The target was a DUF2007 domain-containing protein from Planococcaceae.

Target sequence: MLFSKHKCLIYTAFGNEKYYRVVNKLIEYGVSYETVSISRPSLNVNFARNNTTQYDIYVKEEDKHKAQQVIHV

Starting nanobody, numbered sequentially along the chain: QVQLVESGGGLVQAGDSLRLSCAASGRSFSDYNMGWFRQALGKEREFVAVIDWSGGFTYYTDSVKGRFTISRDNAKNTVYLQMNSLKPEDTAVYYCAREELTRLGYGTTRIGPFYWGQGTQVTVSS

Folding the sequences together gives this model.
Amino acid sequence: MLFSKHKCLIYTAFGNEKYYRVVNKLIEYGVSYETVSISRPSLNVNFARNNTTQYDIYVKEEDKHKAQQVIHV
Amino acid sequence: QVQLVESGGGLVQAGDSLRLSCAASGRSFSDYNMGWFRQALGKEREFVAVIDWSGGFTYYTDSVKGRFTISRDNAKNTVYLQMNSLKPEDTAVYYCAREELTRLGYGTTRIGPFYWGQGTQVTVSS
Repeated sequence: MLFSKHKCLIYTAFGNEKYYRVVNKLIEYGVSYETVSISRPSLNVNFARNNTTQYDIYVKEEDKHKAQQVIHV
Repeated sequence: QVQLVESGGGLVQAGDSLRLSCAASGRSFSDYNMGWFRQALGKEREFVAVIDWSGGFTYYTDSVKGRFTISRDNAKNTVYLQMNSLKPEDTAVYYCAREELTRLGYGTTRIGPFYWGQGTQVTVSS
């Protein structure tokens, strides 16, 4: 697994819009990333609320500085 | 094993429309977010659009908003990109992409990476 040990959380996005804007920057500059999303439970487990989903975005430790620079451009 | 096969590209004039299709093989198509990326000559691959597994969420890069529409047909395992009002700057190889979703439990999910198809060329002449 690419990020099993030496990974850094570089950004936490809330909502799908912010999430895809950030990862688009990482993709544009060739930075590999891994994301874990956290969604609130619902009465029916297959529904998700897009504006409340938390996305924790990780990169390899060696890419931390580059990733932090590109997500603010 | 999943394969993504794009089609519908071609040479068109500015202002024209094209519809790209992406057929996905394999089980559980409805478990994946799908997207479109593009790569113009001499540039990095860039994001165009994404649609979530349910079809309830879409996101577009700013340069295509209002002109491009992503949609999916889960019964046919197919995602589409309707491209209207095409401009020369839309010229690129367009890639269908699948975003992996892995449930980890306790309401958490690992998202990504994207897996890409082989691409279809779209060329928009002035």

All structures and binding effects described here are computational predictions, not experimental measurements.

Round 1 introduced p.Ser28Thr, p.Trp53Ser and p.Glu99Pro into the starting nanobody, which served as the first reference. Predicted binding was weaker. Positions 28 and 53 made no stable contact with the target before or after. Glu99, in CDR3, had hydrogen-bonded to and packed against the target's helical Tyr20, and proline did neither. The binder's Ile111 also lost its packing against target Tyr19 and Ser37, so the rigid proline may have disturbed the rest of the loop.

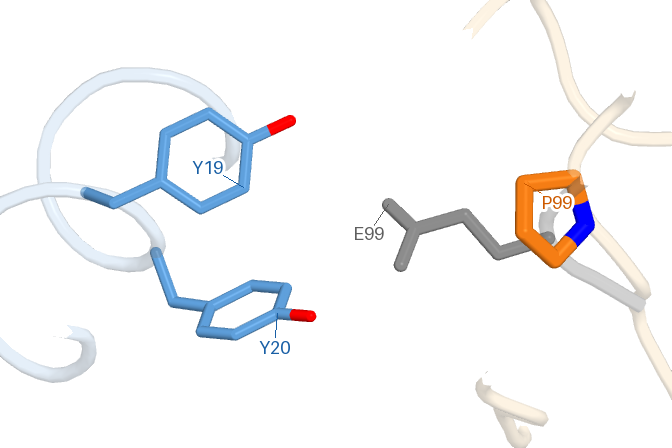
p.Glu99Pro near target Tyr19 and Tyr20, with the old side chain in gray, the new one in orange and target residues in blue. Only one of the repeated predictions is pictured each time, with dashes for its possible hydrogen bonds; the text counts only contacts that most of the models share.

Round 2 combined p.Gly56Gln, p.Leu104Trp and p.Phe114Asp, for a large predicted loss. No reliable binding pose emerged. Gly56 had made no lasting contact, Leu104 had grazed target Val36, and Phe114 had brushed target Tyr20, Ile27 and Tyr33. Such slight contacts did not explain the result, although replacing an aromatic ring with a charge could have unsettled the base of CDR3.

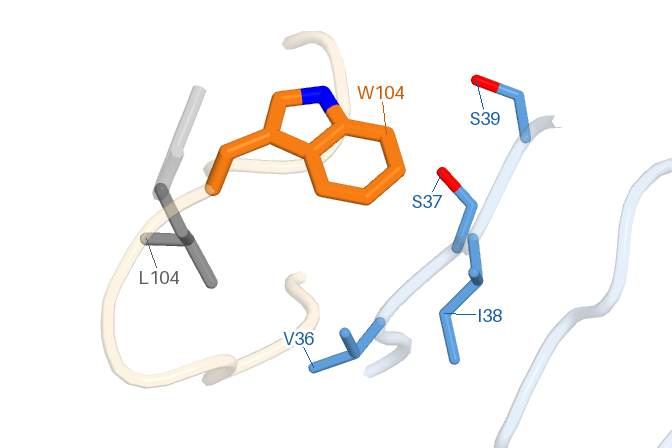
p.Leu104Trp overlaid on the earlier pose, beside target Val36, Ser37, Ile38 and Ser39.

With p.Val50Gly and p.Glu99Leu in round 3, the modelled interaction got much weaker, and the binder could not be placed with confidence. Val50, in CDR2, and Glu99 had both rested against target Tyr20. Glycine has no side chain to pack with, and leucine's side chain cannot hydrogen-bond, so the pair probably deprived that tyrosine of two supports at once.

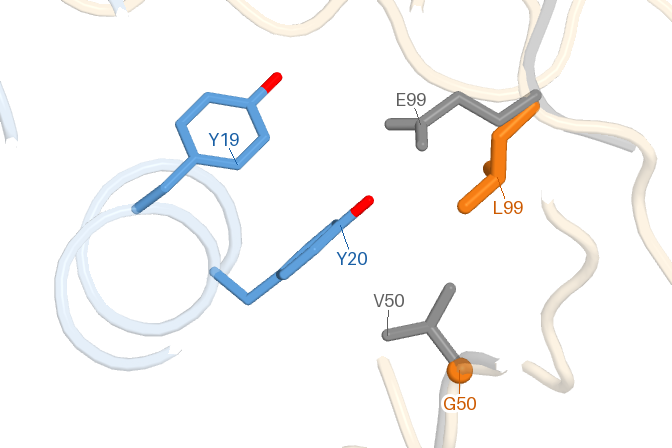
p.Glu99Leu and p.Val50Gly overlaid on the earlier pose, with target Tyr19 and Tyr20.

Round 4 paired p.Trp53Ser with p.Arg110Lys, and predicted binding was stronger. Position 53 remained without a steady contact. In CDR3, Arg110 had lightly touched target Met1, Thr35 and Val36, while lysine kept the positive charge and lightly touched Met1, Glu34 and Thr35. These small differences offered no clear explanation for the gain. Both mutations were carried forward in the new reference.

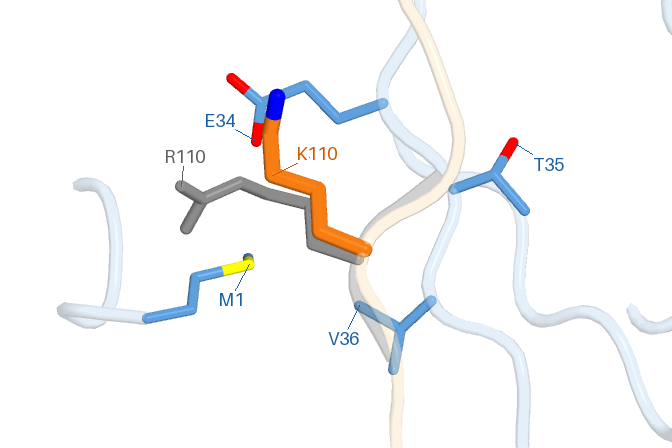
p.Arg110Lys beside target Met1, Glu34, Thr35 and Val36.

In round 5, p.Leu104Ile and p.Gly107Asp left predicted binding about the same. Isoleucine packed against target Val36, which leucine had only grazed, and the binder's Thr108 gained packing on target Ile38. Asp107 kept glycine's backbone hydrogen bond to target Ser39, showing how a main-chain bond can survive a very different side chain. The extra packing brought no net benefit, and the reference stayed.

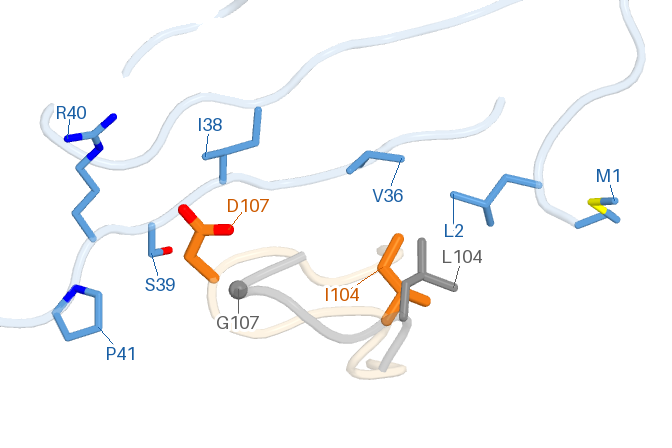
p.Gly107Asp and p.Leu104Ile with target residues including Val36, Ile38, Ser39 and Pro41.

Round 6 tested p.Tyr59Glu, p.Thr109Met and p.Lys110Arg, a set expected to reduce affinity. Tyr59, in CDR2, had lain across Glu17, Tyr20 and Arg21 of the target helix. Glutamate gave up that packing and put a negative charge close to Glu17. Met109 kept the main-chain pairing with target Ser37 but lost threonine's additional hydrogen bond, and Arg110 made only glancing contacts. Charge repulsion and the missing ring plausibly contributed.

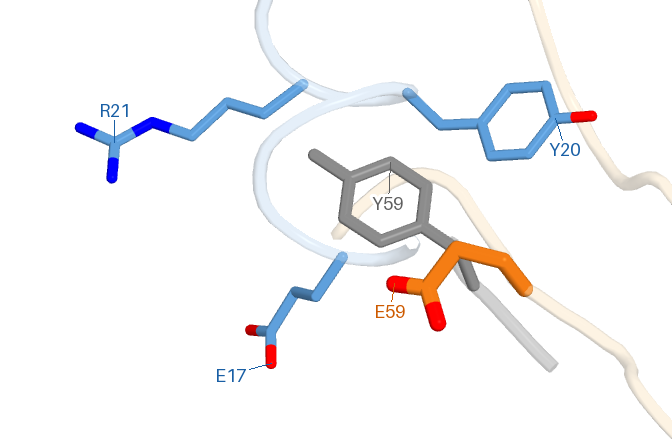
p.Tyr59Glu facing target Glu17, Tyr20 and Arg21.

Round 7 brought p.Tyr59Arg and p.Thr108Ser, and the predicted loss was large. Arginine packed against the same three helical residues as tyrosine and formed a salt bridge with target Glu17, but it also sat near the like charge of target Arg21. Ser108, like threonine, only skimmed target Val36, Ser37 and Ile38. Because this patch of helix carries both charges, a neutral ring may suit it better than a charged side chain of either sign.

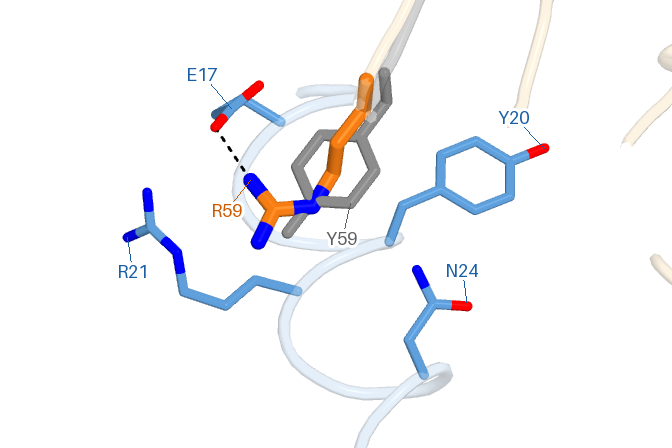
p.Tyr59Arg among target Glu17, Tyr20, Arg21 and Asn24.

The CDR3 mutations p.Leu104Val, p.Lys110Asn and p.Phe114Ile made up round 8. Predicted binding was far weaker, with no dependable pose. All three original residues had touched the target only lightly, so lost contacts explained little. Asparagine removed a positive charge near target Glu34, and losing the Phe114 ring might again have affected the loop's shape, but neither effect was isolated.

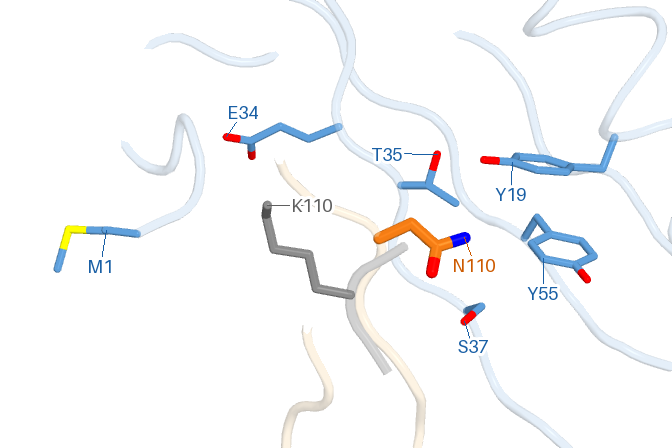
p.Lys110Asn with nearby target residues, including Met1, Glu34 and Thr35.

In round 9, p.Leu104Ile, p.Thr108Lys and p.Ile111Phe were expected to reduce affinity sharply. Ile104 again packed on target Val36, while Lys108 made only faint contacts. Phe111 preserved the backbone hydrogen bond to target Thr35, but its packing moved from Thr35 and Ser37 to Ser37 and Tyr55. New hydrogen bonds, from binder Phe47 to target Asn24 and from binder Glu99 to target Tyr19, did not compensate. Since Ile104 had been tolerated in round 5, the added charge or the bulkier ring against the target strand seemed the likelier cause.

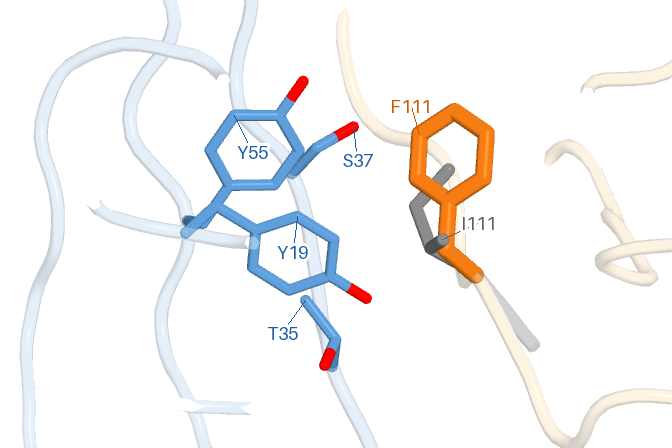
p.Ile111Phe beside target Tyr19, Thr35, Ser37 and Tyr55.

Round 10 applied p.Val50Tyr, p.Phe57Tyr and p.Leu104Gln, and the modelled interaction got much weaker. Tyr50 reached beyond target Tyr20 to Asn24 and Ile27. Tyr57 kept its packing on Tyr20 but exchanged target Asn16 for a hydrogen bond to Asn24, and Gln104 packed on target Leu2. Meanwhile the binder's Tyr59 lost its hold on Glu17 and Tyr20, and framework Phe47 moved from Asn24 to target Ile27 and Glu28. The larger side chains may have pushed this face of the binder along the helix, displacing established contacts.

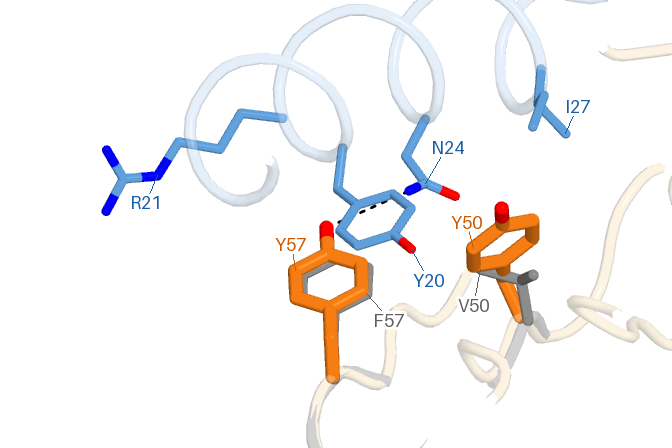
p.Phe57Tyr and p.Val50Tyr with target Tyr20, Arg21, Asn24 and Ile27, the old binder overlaid on the new pose.

Round 11 combined p.Asp52Tyr, p.Phe57Ile and p.Leu104Phe, with essentially no change in predicted binding. The pose shifted, however. Where Asp52 had made no stable contact, tyrosine packed on target Tyr20, Val23 and Asn24 and hydrogen-bonded to Asn24. Ile57 retained only Tyr20, and Phe104 met target Leu2. Elsewhere, binder Ser54 gained a hydrogen bond to Asn16, while Val50 left Tyr20 and Tyr59 left Glu17. Gains and losses apparently balanced, and the round 4 design remained the reference.

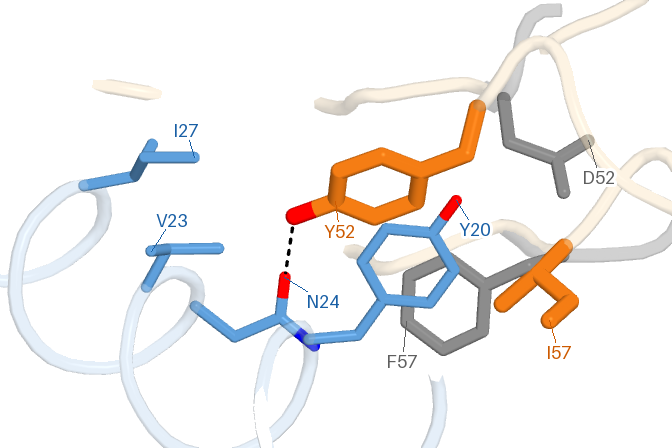
p.Asp52Tyr and p.Phe57Ile with target Tyr20, Val23, Asn24 and Ile27, the old binder overlaid on the new pose.

For p.Val50Pro and p.Phe57Leu in round 12, predicted binding was much weaker. The pose moved here too. Pro50 still packed on target Tyr20, but Leu57 touched only Asn16, whereas phenylalanine had spanned both. Reduced coverage of Tyr20 may have mattered, as may proline's inability to donate a backbone hydrogen bond within a binder strand.

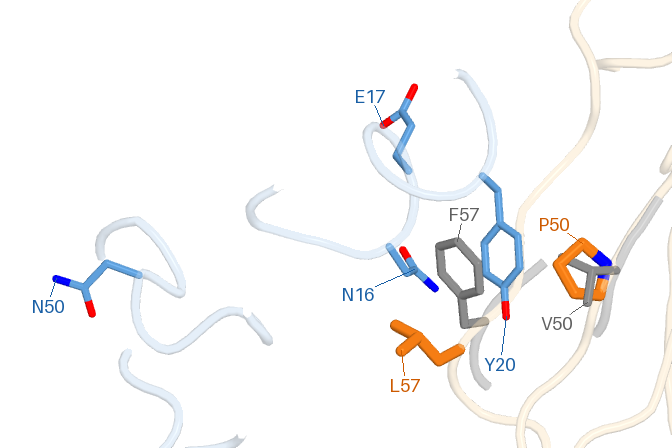
p.Phe57Leu and p.Val50Pro near target Asn16, Glu17, Tyr20 and Asn50.

Round 13 tried p.Tyr59Leu, p.Gly107Asp and p.Thr108Pro, producing a large predicted loss and no trustworthy pose. Asp107 had been tolerated earlier, which pointed toward the other two mutations. Leucine lacks the broad ring that Tyr59 laid across the target helix. Thr108 had little contact of its own, but it sat between the residues whose backbones bonded to target Ser39 and Ser37, and proline could have distorted that stretch.

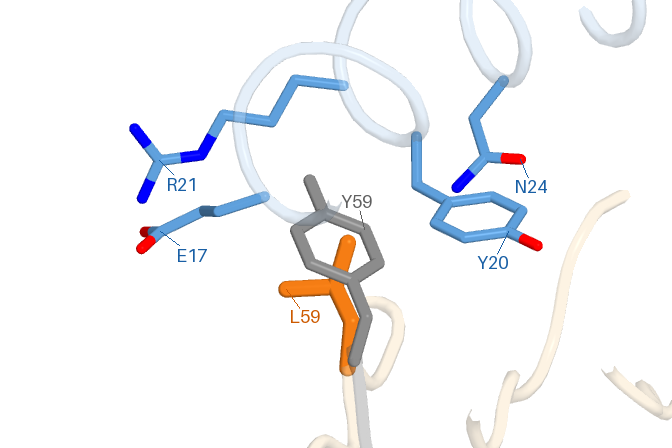
p.Tyr59Leu beside target Glu17, Tyr20, Arg21 and Asn24.

Round 14 changed CDR3 with p.Glu99Leu, p.Thr109Ser and p.Ile111Met. The modelled interaction got far weaker, and the complex had no convincing arrangement. Leucine again removed the group that hydrogen-bonded to target Tyr20. Thr109 and Ile111 had paired through their backbones with target Ser37 and Thr35. Both are beta-branched residues, which favor an extended strand, so serine and methionine may have supported that pairing less well.

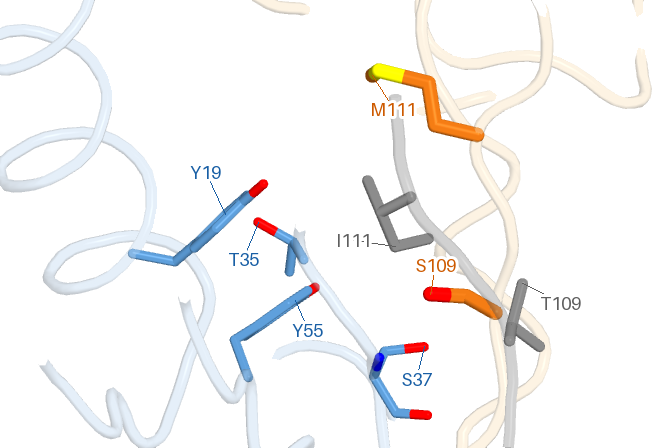
p.Ile111Met and p.Thr109Ser overlaid on the earlier pose, with target Tyr19, Thr35, Ser37 and Tyr55.

In round 15, p.Asp31Asn, p.Glu100Gln and p.Lys110Arg were expected to reduce affinity. Positions 31 and 100 had no stable target contact in either form. Arg110 went beyond lysine's light touch, packing on target Leu2 and Glu34 and forming a salt bridge with Glu34. The contacts therefore did not account for the loss, although removing two negative charges might have acted indirectly.

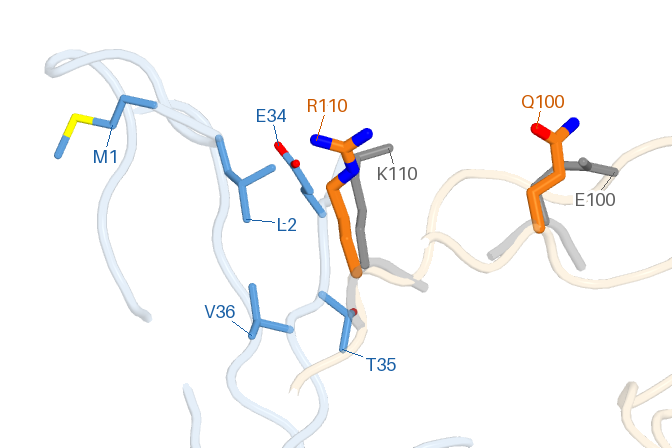
p.Lys110Arg and p.Glu100Gln with target Met1, Leu2, Glu34, Thr35 and Val36.

Round 16 introduced p.Asn33Tyr, p.Gly107Leu and p.Lys110Arg, and the modelled interaction got stronger. In CDR1, Asn33 had merely brushed target Tyr20, whereas tyrosine packed on Tyr20 and Arg49 and hydrogen-bonded to Asn16. Leu107 kept the backbone bond to target Ser39 and added nonpolar packing on the loop residue Pro41. Arg110 packed on target Met1 and formed a salt bridge with Glu34.

Elsewhere, binder Glu99 lost its packing on Tyr20 but kept the hydrogen bond and gained a salt bridge with target Arg49. Binder Ile111 also packed on Arg49, and Thr108 on Val36. Arg110 had appeared in two weaker variants, so the new side chains at 33 and 107 were plausible sources of the gain, though neither was tested alone. This design became the reference, keeping all three mutations.

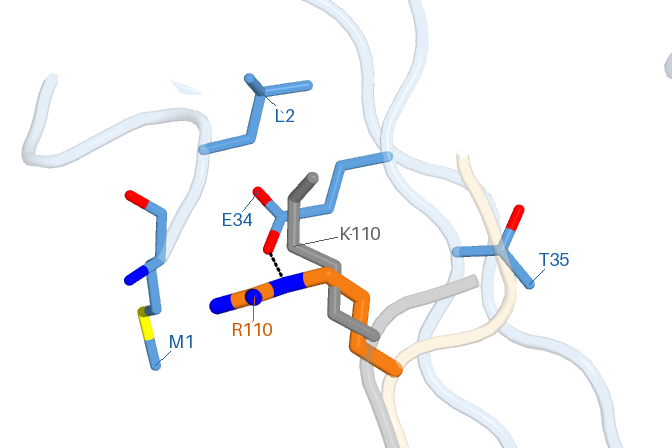
p.Lys110Arg beside target Met1, Leu2, Glu34 and Thr35.

With p.Tyr59Gln and p.Leu107Ser in round 17, the predicted loss was large, and no pose could be assigned with confidence. Tyr59 had covered target Glu17, Tyr20 and Arg21, and Leu107 had rested on Pro41. Smaller, polar side chains probably gave up packing at both sites. Glutamine is uncharged, which suggested that neutrality alone was not enough at position 59.

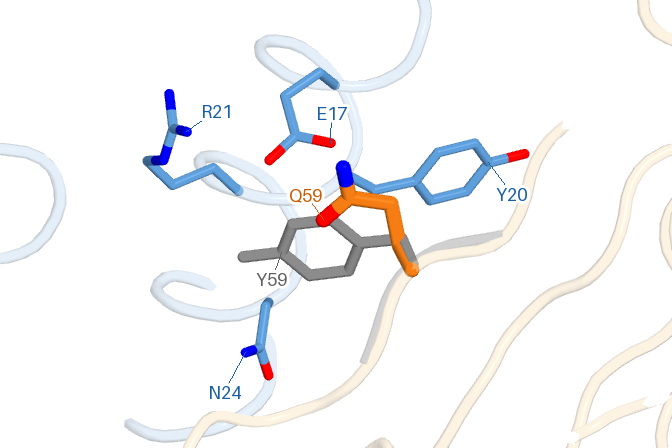
p.Tyr59Gln overlaid on the earlier pose, with target Glu17, Tyr20, Arg21 and Asn24.

Round 18 paired p.Glu99Gln with p.Thr109His, and predicted binding was far weaker. Glutamine still hydrogen-bonded to target Tyr20 but, lacking a charge, lost the salt bridge with Arg49. His109 kept the main-chain pairing with target Ser37 without threonine's extra hydrogen bond. The binder's Tyr33 also lost its links to Asn16 and Arg49, and Phe57 its packing on Glu17, while Leu107 gained packing on Ser39. The charge of Glu99 may thus have helped organize the neighboring contacts.

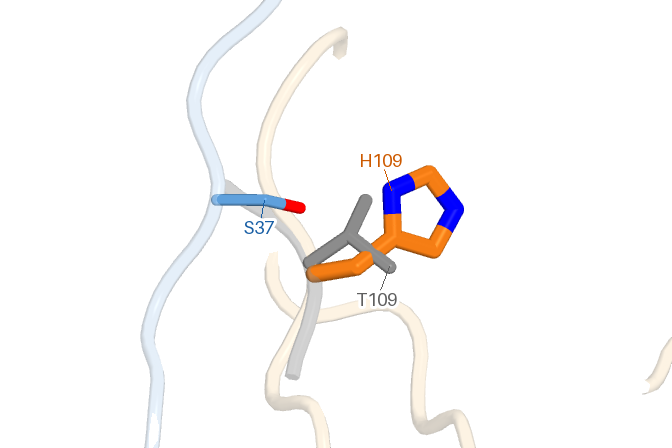
p.Thr109His beside target Ser37.

Round 19 tested p.Tyr59Asp, p.Tyr106Arg and p.Thr109His, which were expected to reduce affinity greatly. The model found no reliable pose. Aspartate replaced the ring at 59 with a short, acidic side chain where target Glu17 had been close. Arginine replaced a CDR3 ring that had packed on target Pro41, and histidine again displaced the threonine bonded to Ser37. Any of these could have contributed.

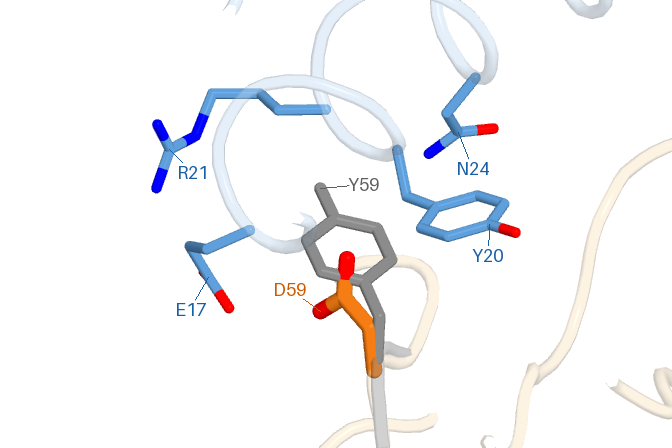
p.Tyr59Asp overlaid on the earlier pose, with target Glu17, Tyr20, Arg21 and Asn24.

The best design overall was the round 16 reference, with a confidently modelled interface and much stronger predicted binding than the starting nanobody. It carried p.Asn33Tyr, p.Trp53Ser and p.Gly107Leu, while position 110 had returned to its original arginine.

Final sequence: QVQLVESGGGLVQAGDSLRLSCAASGRSFSDYYMGWFRQALGKEREFVAVIDSSGGFTYYTDSVKGRFTISRDNAKNTVYLQMNSLKPEDTAVYYCAREELTRLGYLTTRIGPFYWGQGTQVTVSS

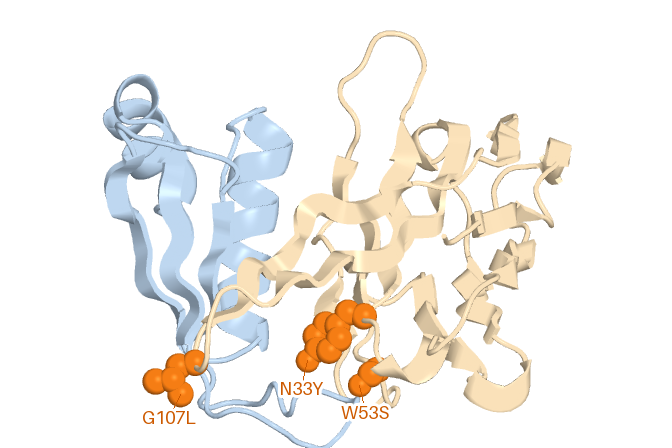
The final complex, with the target in pale blue, the binder in pale orange and side chains that differ from the start as orange spheres.

The predictions favored a binder that held both the target's helix and its neighboring strand. On the helix, they favored surrounding target Tyr20 with aromatic and nonpolar side chains: binder Tyr33, Phe47, Val50, Phe57 and Tyr59, with framework Phe37 on target Ile27. Tyrosine suited position 59, facing the opposite charges of Glu17 and Arg21, and every variant that replaced it was predicted to bind more weakly. The same held for Glu99, whose carboxylate could both hydrogen-bond to Tyr20 and pair with target Arg49.

Along the strand and adjoining loop, the predictions favored backbone hydrogen bonds from binder positions 107, 109 and 111 to target Ser39, Ser37 and Thr35. The preferred side chains were beta-branched Thr109 and Ile111, Tyr106 and Leu107 against target Pro41, and a positive residue at 110 near target Glu34. Most mutations came in groups, so these individual preferences remained inferences. Changes to avoid included charge at 59, proline at 50, 99 or 108, loss of the Phe114 ring, and added bulk at 50 or 111, all of which appeared only in variants with weaker predicted binding.